# Notebook: a nanobody against an N-acetyltransferase 9-like protein

The target was an N-acetyltransferase 9-like protein from Bilateria; the sequence used may be a single domain of it. By its name, it belongs with the enzymes that move an acetyl group onto an amine.

Target sequence: MKINKSTKITGKNIILIPYKAHHVLRYHEWMKSEELQFLTASEPLTLAEEYKMQESWCKDEDKCTFIILNKSLFEENSNEIDSMIGDTNLFFNNSENKNHAEMEVMIAETKDRNKGYGWEAIMLMLRYGIEKLNVKIFFVKISMYNEKSINIFTKLGFKEISRSEVFKEITLEKEINNEWLDWIRSQTIEATTDENYENNQS

The binder was a nanobody. Both chains are numbered sequentially from the first residue shown, so the nanobody numbers follow no antibody scheme.

Starting binder sequence: QVKLEESGGGLVQAGGSLRLSCAASGRTEFLYLMGWFRQTPGKERELVAAIKVRSGITHYADSVKGRFTISRDNAKSTVYLQMNSLKPEDTAVYYCAARENRYFGTYWGPGTQVTVSS

Backbone model:
Amino acid sequence: MKINKSTKITGKNIILIPYKAHHVLRYHEWMKSEELQFLTASEPLTLAEEYKMQESWCKDEDKCTFIILNKSLFEENSNEIDSMIGDTNLFFNNSENKNHAEMEVMIAETKDRNKGYGWEAIMLMLRYGIEKLNVKIFFVKISMYNEKSINIFTKLGFKEISRSEVFKEITLEKEINNEWLDWIRSQTIEATTDENYENNQS
Amino acid sequence: QVKLEESGGGLVQAGGSLRLSCAASGRTEFLYLMGWFRQTPGKERELVAAIKVRSGITHYADSVKGRFTISRDNAKSTVYLQMNSLKPEDTAVYYCAARENRYFGTYWGPGTQVTVSS
């Protein structure tokens, strides 16, 4: 998506940056994990195919992707690749309703799981989706077996609207309102945005 | 940006056969799953058959096992549903569906009517 191609969002513990070609090798290493393939509805790609997918996602106006960095590591060494811990996405797959977005979050690095980074990434992406992308309704599709993710989105006020026995997935929904947005803003008050961020390419 | 278009529906007598086709266009190189769903009025879409694009692993609903076969073109842009020994209860709108790698959303075709007369 062009709108976020130079966007850096700095939170309390994490940083969101655009997904670029120099991230692909690290992303590809994550996706060798059968666990992550299952959690992200994926089959393995070759490295060449991974580069092609990144280029496709970057150009697609129906996909907004951020890489998640560990803020402490990045502030210490300024190395995007070494600081990468996951990604978060908004997908706009309903051509009739451009205000409806499906959200996805992945904390790929095992050492960085269960530290609130997933929660913070979700909060930052929700705020970005509402304020920058005019999202009015969020959806998440979650494996029926992913109790942690289900609990997180339930605590965020999402409610189950359907199940797929074929995919072993549930769909949770949240329609925004002013009180909920105010709460999200209060939880992300320390967040800062740089719209002129240039990724290190070397 | 995946577009799906079904064809091959129609009217057939019980015990007969039909072959449905689904052509995928657009950004199809990252599809990981394609399949067929069906819907009767007042009911939710139900799975009929699915195929994993890269591995070729198939899945079938119990109601169609042994009668229906899903297959894929070597060019990876088209899937087929061979429907044999058709029954009146197979009457439905049949929808092609596809999923991309790393994306939980589903692309849907517009559907094709299959009517099985007794």

Everything below, structures and outcomes alike, was computed by a model, and nothing was measured at the bench.

The site on the target mixes greasy and charged surface. Met31, Leu45, Met53, Trp57, Phe91 and Phe167 offer hydrophobic area. Glu43, Glu49, Glu102, Glu104 and Glu169 make much of it acidic, while Lys63 and Lys141 add local positive charge. The starting binder met this surface mostly through its third loop, CDR3, where Arg102 and Phe104 had the broadest contacts. CDR1 and CDR2 covered the helix carrying Glu49 and Met53. This design was the first template.

## E100D

The first candidate shortened an acidic side chain in CDR3. In the template, the binder's Glu100 formed a salt bridge with the target's Lys63.

Assessed with E100D, the binder was predicted to perform about like the template, which stayed as it was. Asp100 had no steady contact with the target. The shorter side chain probably could not hold Lys63, and the flat outcome suggests that this salt bridge carried little of the predicted binding.

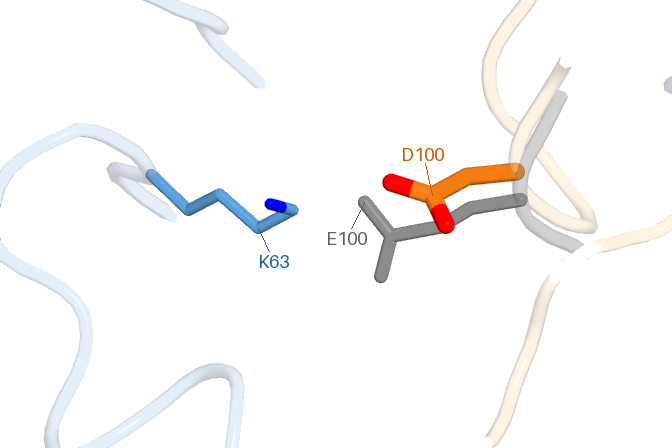
E100D in close-up, with the old side chain in gray, the new one in orange and the target's Lys63 in blue. These views use one predicted model apiece and draw its polar contacts as dashes; some don't hold up in repeat predictions, and the text doesn't count them.

## G105L/Y107L

Two CDR3 positions changed together. The binder's Gly105 made a backbone hydrogen bond to the target's Glu102, and its Tyr107 only grazed the target's Lys63.

Predicted binding by the G105L/Y107L variant roughly matched that of the template, which was kept. Leu105 now lay against the target's Asn93, while Leu107 found no lasting partner. Arg102 of the binder also lost a hydrogen bond to the target's Ser42. Gains and losses may have offset each other.

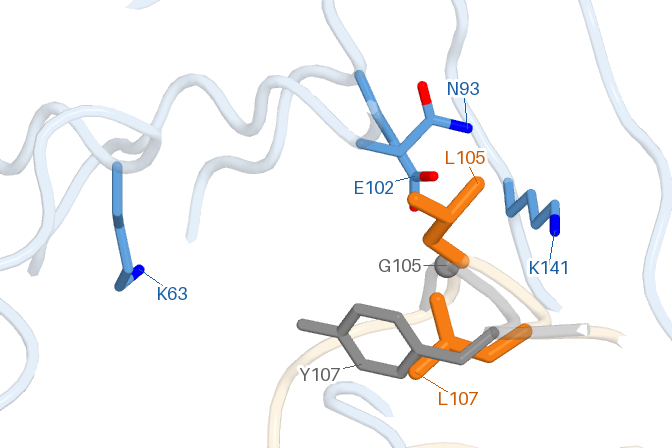
G105L/Y107L in close-up, with the target's Lys63, Asn93, Glu102 and Lys141.

## G105Y

This candidate tested an aromatic side chain alone at binder position 105, where the template still had Gly105 and its backbone hydrogen bond to the target's Glu102.

With G105Y in place, the binder's engagement with the target was predicted to be enhanced, and this replacement entered the template. Tyr105 packed against the target's Asn93, and neighboring Tyr103 gained contact with Lys63. The bond to Glu102 and the Glu100 salt bridge to Lys63 were both lost. The likely benefit was the added aromatic surface where glycine had no side chain.

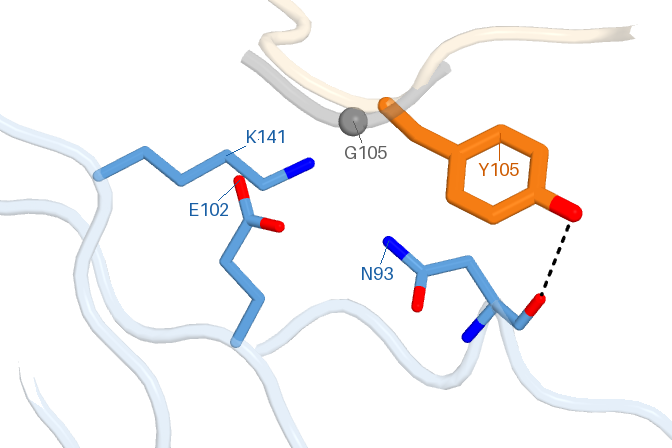
G105Y in close-up, with the target's Asn93, Glu102 and Lys141.

## Y103E

The binder's Tyr103, in CDR3, packed against Lys63, Phe91 and Asn93 of the target.

The sequence containing Y103E was predicted to bind the target with about unchanged tightness, so the template stayed the same. Glu103 formed a salt bridge with Lys63, a hydrogen bond with Asn93 and packing on Phe91. Opposite charge probably made up for the lost aromatic ring.

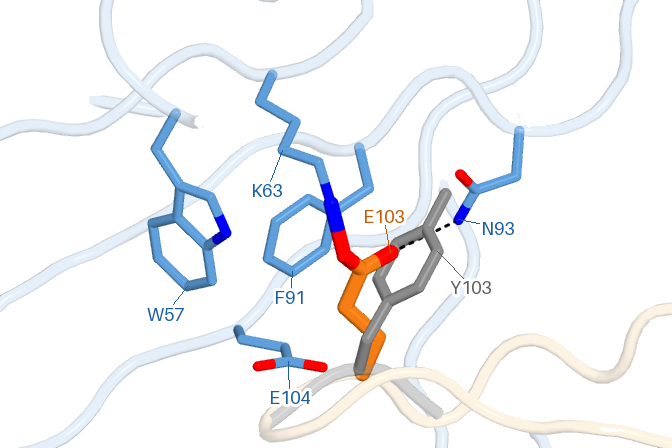
Y103E in close-up, with the target's Trp57, Lys63, Phe91, Asn93 and Glu104.

## F30V/F104L/Y105K

One CDR1 and two CDR3 residues were replaced. In the binder, Phe30 packed on the target's Lys52 and Met53. Phe104 covered Thr40, Ala41, Glu104, Lys141 and Glu169, with a backbone hydrogen bond to Lys141. Tyr105 lay on Asn93.

Assessed with F30V/F104L/Y105K, the binder was predicted to underperform the template, which was retained. Val30 made no steady contact, Leu104 kept only Lys141, and Lys105 hardly reached Asn93. All three replacements removed an aromatic ring, and the lost packing probably hurt, though the shares of the three cannot be separated.

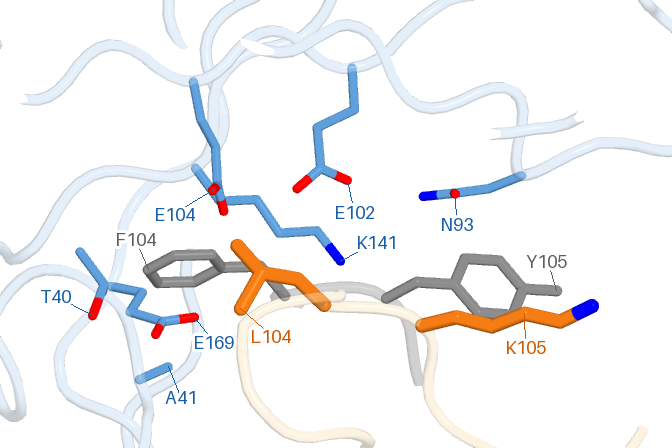
F104L and Y105K in close-up, with the target's Thr40, Ala41, Asn93, Glu102, Glu104, Lys141 and Glu169.

## F30L/R54Y/R99W

Phe30 of the binder again started on the target's Lys52 and Met53. Arg54, in CDR2, formed a salt bridge with Glu49, hydrogen-bonded to the backbone of Pro44 and packed on Glu43 and Leu45. Arg99, in CDR3, paired with Glu169 and packed on Phe167.

Predicted binding by the F30L/R54Y/R99W variant trailed that of the template by a wide margin, and the template stood. The model gave no reliable placement for the new side chains, so their contacts cannot explain the drop. Two arginines facing acidic target residues had gone, which may have mattered, but no single replacement can be blamed.

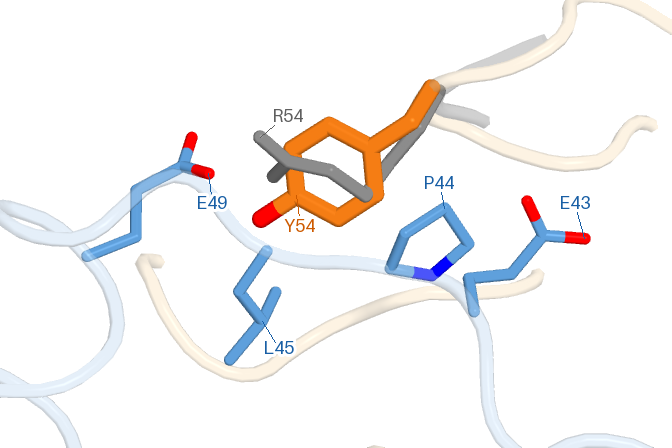
R54Y in close-up, with the target's Glu43, Pro44, Leu45 and Glu49.

## F104Y

Here the binder's Phe104 changed alone. It packed on Thr40, Ala41, Glu104, Lys141 and Glu169 of the target.

With F104Y, the binder's engagement with the target was predicted to be broadly preserved, and the template did not change. Tyr104 kept Thr40, Ala41 and Lys141 and added a hydrogen bond to the backbone of Leu39. The two rings are similar in size, which probably explains the small effect.

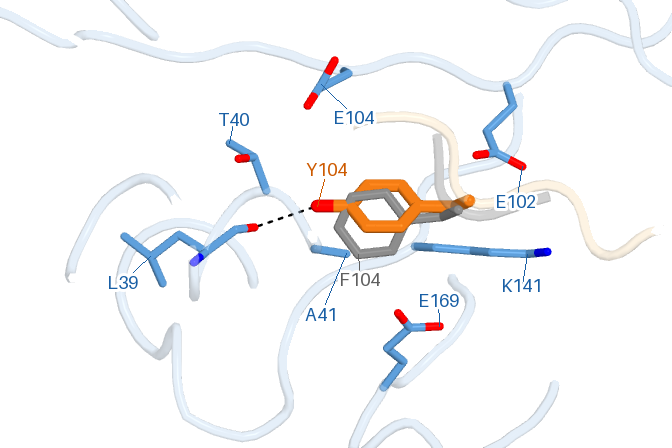
F104Y in close-up, with the target's Leu39, Thr40, Ala41, Glu102, Glu104, Lys141 and Glu169.

## R54H/N101F/F104D

Arg54 of the binder held the target's Glu49 by a salt bridge, Asn101 packed on Ser42 and hydrogen-bonded to the backbone of Glu43, and Phe104 had the broad contacts just described.

The sequence containing R54H/N101F/F104D was predicted to bind the target far more loosely, and the template was kept. His54 still touched Glu43 and Leu45 but lost Glu49. Phe101 packed on Ser42, Glu43 and Leu45. Asp104 paired with Lys141 yet sat close to Glu169, where like charges would repel. That is a plausible cost, though the three replacements were never separated.

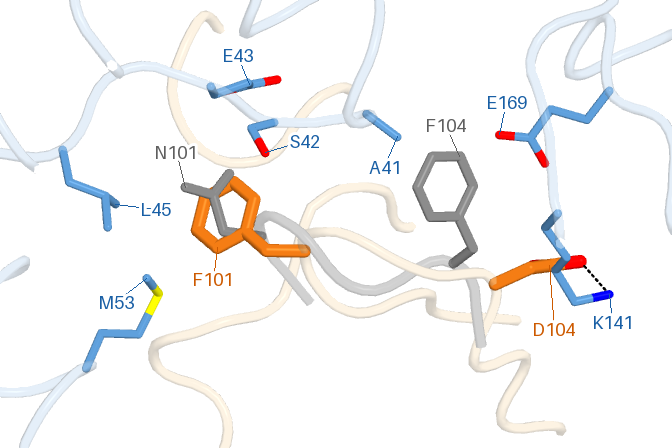
F104D and N101F in close-up, with the target's Ala41, Ser42, Glu43, Leu45, Met53, Lys141 and Glu169.

## K52R/N101Q/Y103E

Lys52 of the binder, in CDR2, packed on the target's Glu43. Asn101 packed on Ser42 and hydrogen-bonded to the backbone of Glu43, and Tyr103 lay on Lys63, Phe91 and Asn93.

Assessed with K52R/N101Q/Y103E, the binder was predicted to outperform the template, and all three replacements were carried forward. Arg52 and Gln101 kept the contacts of their predecessors, while Glu103 again paired with Lys63. Since Y103E alone had made little difference, the gain probably needed one or both of the others, but the contacts do not show how.

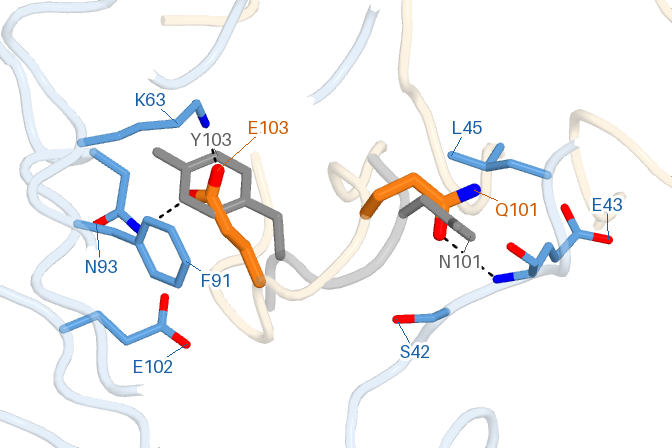
Y103E and N101Q in close-up, with the target's Ser42, Glu43, Leu45, Lys63, Phe91, Asn93 and Glu102.

## E29L/R54Y

Glu29 of the binder, in CDR1, made only slight contact with the target's Lys52. Arg54 held Glu49 by a salt bridge and packed on Glu43 and Leu45.

Predicted binding by the E29L/R54Y variant surpassed that of the template, and both replacements were kept. Leu29 had no steady contact. Tyr54 packed on Glu43, Leu45 and Glu49, and its backbone bond to Glu43 remained. Aromatic packing may have more than repaid the lost salt bridge, although E29L was not tested apart.

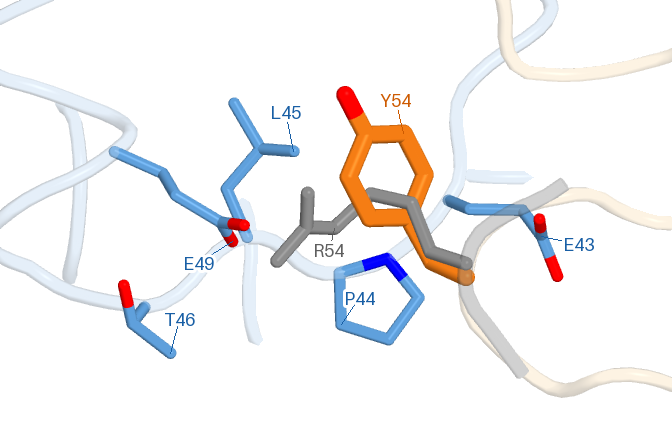
R54Y in close-up, with the target's Glu43, Pro44, Leu45, Thr46 and Glu49.

## L33F/Y54D

Leu33 of the binder packed on the target's Phe167, and the newly installed Tyr54 packed on Glu43, Leu45 and Glu49.

With L33F/Y54D, the binder's engagement with the target was predicted to be severely impaired, so the template was unchanged. Phe33 still packed on Phe167. Asp54 lost the packing and sat near Glu43 and Glu49, where its negative charge was probably unwelcome. The two replacements were not tested separately.

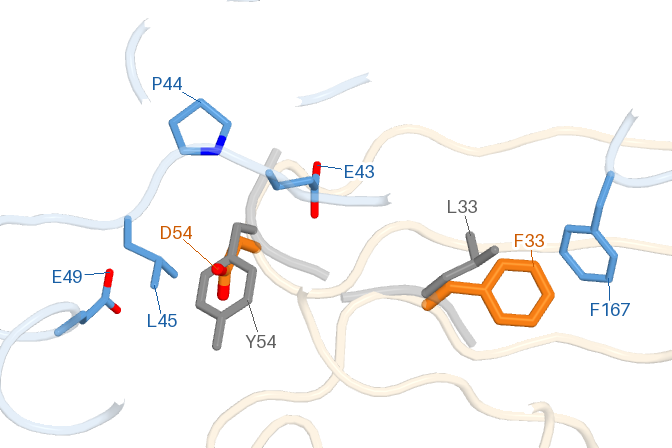
Y54D and L33F in close-up, with the target's Glu43, Pro44, Leu45, Glu49 and Phe167.

## F30M/V53F/F104R

Phe30 of the binder packed on the target's Lys52 and Met53. Val53, in CDR2, made a backbone hydrogen bond to Glu43. Phe104 packed on Leu39, Thr40, Ala41, Lys141 and Glu169.

The sequence containing F30M/V53F/F104R was predicted to bind the target more tightly, and it became the template. Met30 kept Met53, and Phe53 kept the backbone bond. Arg104 formed a salt bridge with Glu169, hydrogen-bonded to the backbone of Phe38 and Leu39, and still packed on Ala41 and Lys141. The new charge pairing is a likely contributor, but the gain belongs to the set.

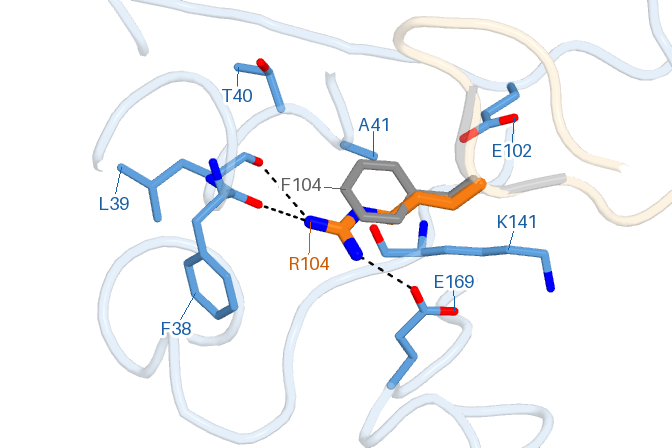
F104R in close-up, with the target's Phe38, Leu39, Thr40, Ala41, Glu102, Lys141 and Glu169.

## L33V/S55W/R102Y

Leu33 of the binder now had only slight contact with the target's Phe167. Ser55, in CDR2, hydrogen-bonded to Glu43. Arg102 formed salt bridges with Asp87 and Glu104, hydrogen-bonded to Tyr27 and packed on Thr40, Trp57 and Phe91.

Assessed with L33V/S55W/R102Y, the binder was predicted to underperform the template by a large margin, and the template stayed. Val33 made no steady contact, and Trp55 packed on Glu43 and Pro44. Tyr102 packed on Met31, Met53 and Trp57, among others, and hydrogen-bonded to Glu50. Tyrosine cannot replace arginine's positive charge, a probable loss beside Asp87 and Glu104, though the other two replacements may have contributed.

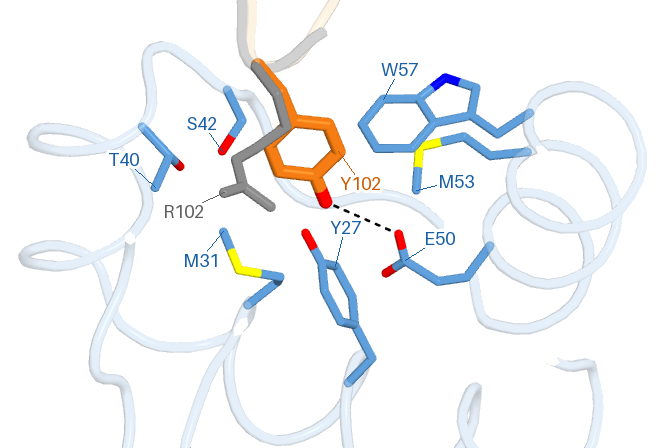
R102Y in close-up, with the target's Tyr27, Met31, Thr40, Ser42, Glu50, Met53 and Trp57.

## M30F/E103R

Met30 of the binder packed on the target's Met53. Glu103 packed on Phe91 and hydrogen-bonded to Asn93, although it lay close to the like-charged Glu102.

Predicted binding by the M30F/E103R variant trailed that of the template by a wide margin, and neither replacement was kept. Phe30 gained contact with Glu49 and Lys52. Arg103 kept Phe91 but lost the bond to Asn93 and came close to Lys63, where two positive charges would repel. That is the likelier problem, though the pair was not split.

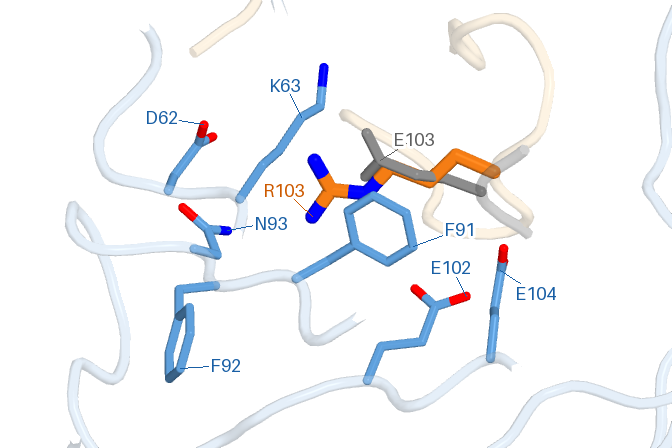
E103R in close-up, with the target's Asp62, Lys63, Phe91, Phe92, Asn93, Glu102 and Glu104.

## M30Y

This candidate changed only Met30 of the binder, which packed on the target's Met53.

With M30Y, the binder's engagement with the target was predicted to be roughly preserved, and the template kept Met30. Tyr30 packed on Lys52 as well as Met53. The extra contact brought no clear predicted gain, so this spot seems tolerant of either side chain.

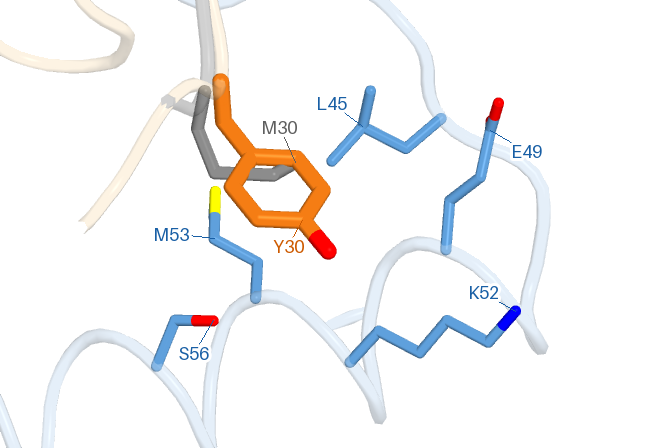
M30Y in close-up, with the target's Leu45, Glu49, Lys52, Met53 and Ser56.

## F53Y/T106R/Y107R

Phe53 of the binder made its backbone hydrogen bond to the target's Glu43, Thr106 only brushed Phe167, and Tyr107 packed on Asn93.

The sequence containing F53Y/T106R/Y107R was predicted to bind the target more loosely, and the template was retained. Tyr53 kept the backbone bond, Arg106 packed on Phe167, and Arg107 stayed on Asn93. Some contacts of the binder's Gln1 and Phe37 disappeared, but the listed contacts do not clearly explain the decline.

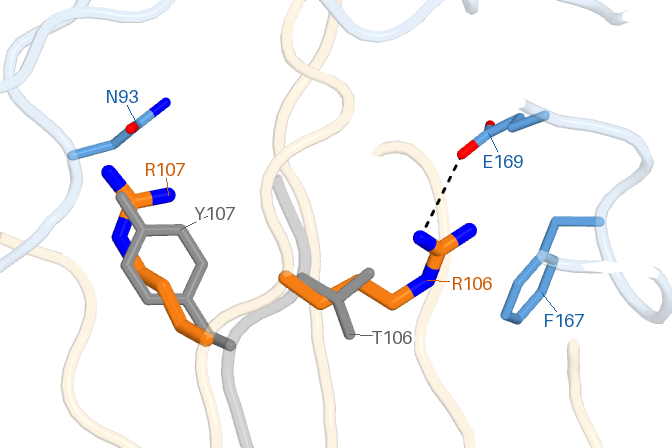
T106R and Y107R in close-up, with the target's Asn93, Phe167 and Glu169.

## Y105W

The binder's Tyr105 packed on Asn93, Asn94 and Phe139 of the target, with a backbone hydrogen bond to Glu102.

Assessed with Y105W, the binder was predicted to underperform the template by a large margin, so Tyr105 stayed. Trp105 left all of those partners and packed on Phe167 instead. The larger side chain probably did not fit where tyrosine had been.

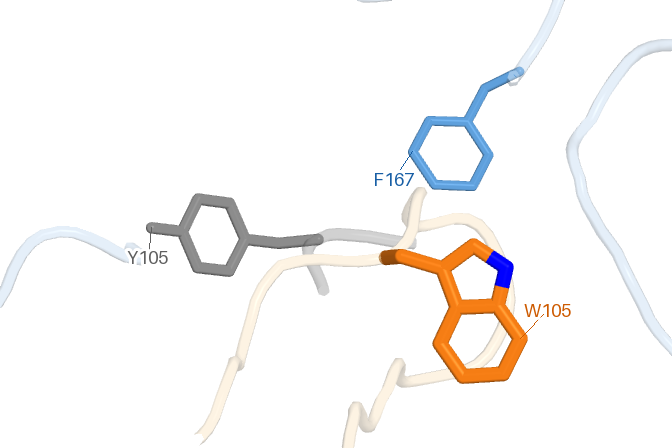
Y105W in close-up, with the old binder laid onto the new pose and the target's Phe167 drawn.

## The best design

The best candidate overall was the template set by F30M/V53F/F104R. It also carried G105Y, K52R/N101Q/Y103E and E29L/R54Y, and it was predicted to bind far better than the starting design.

Final binder sequence: QVKLEESGGGLVQAGGSLRLSCAASGRTLMLYLMGWFRQTPGKERELVAAIRFYSGITHYADSVKGRFTISRDNAKSTVYLQMNSLKPEDTAVYYCAAREQRERYTYWGPGTQVTVSS

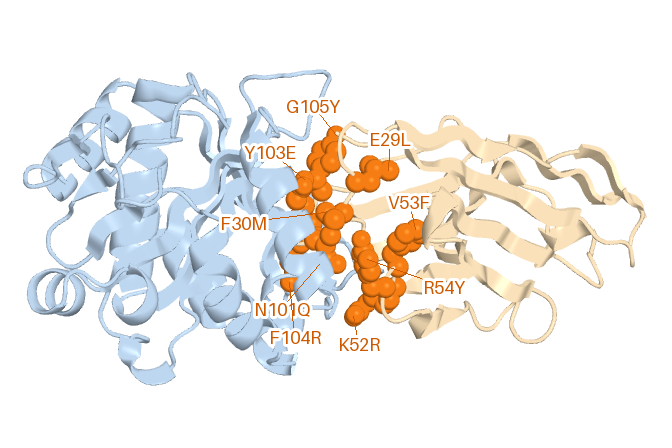
The whole final complex, with the target in pale blue, the binder in pale orange and the side chains that differ from the start as orange spheres.

## What this target wants from a binder

The predictions favor a CDR3 whose charges complement the target. At binder position 102 they favor arginine, which faces the target's Asp87 and Glu104, though its replacement by tyrosine was tested only in company. Position 104 accepted phenylalanine or tyrosine about equally, and arginine there, paired with Glu169, was part of a gain. Leucine and aspartate appeared at 104 only in weaker combinations.

Position 105 gave the clearest lesson, because two of its replacements were made alone: tyrosine improved on glycine, and tryptophan was much worse than tyrosine. At 103, glutamate suits the ground near Lys63 and Asn93, and arginine is best avoided, with the caution that it was tried only alongside M30F.

In CDR2, tyrosine at 54 looks favorable beside Glu43, Leu45 and Glu49. It also appeared in one poor combination, so its support is conditional. Aspartate at 54 looks risky near those glutamates. Position 30 tolerated methionine or tyrosine, and shortening Glu100 cost little, so neither seems a strong lever.

In general, the predictions favor positive side chains toward the target's acidic patches, negative ones near Lys63, and an aromatic ring of the right size against Asn93. They warn against like charges facing each other and against assuming that a larger side chain, or a longer list of contacts, means better binding.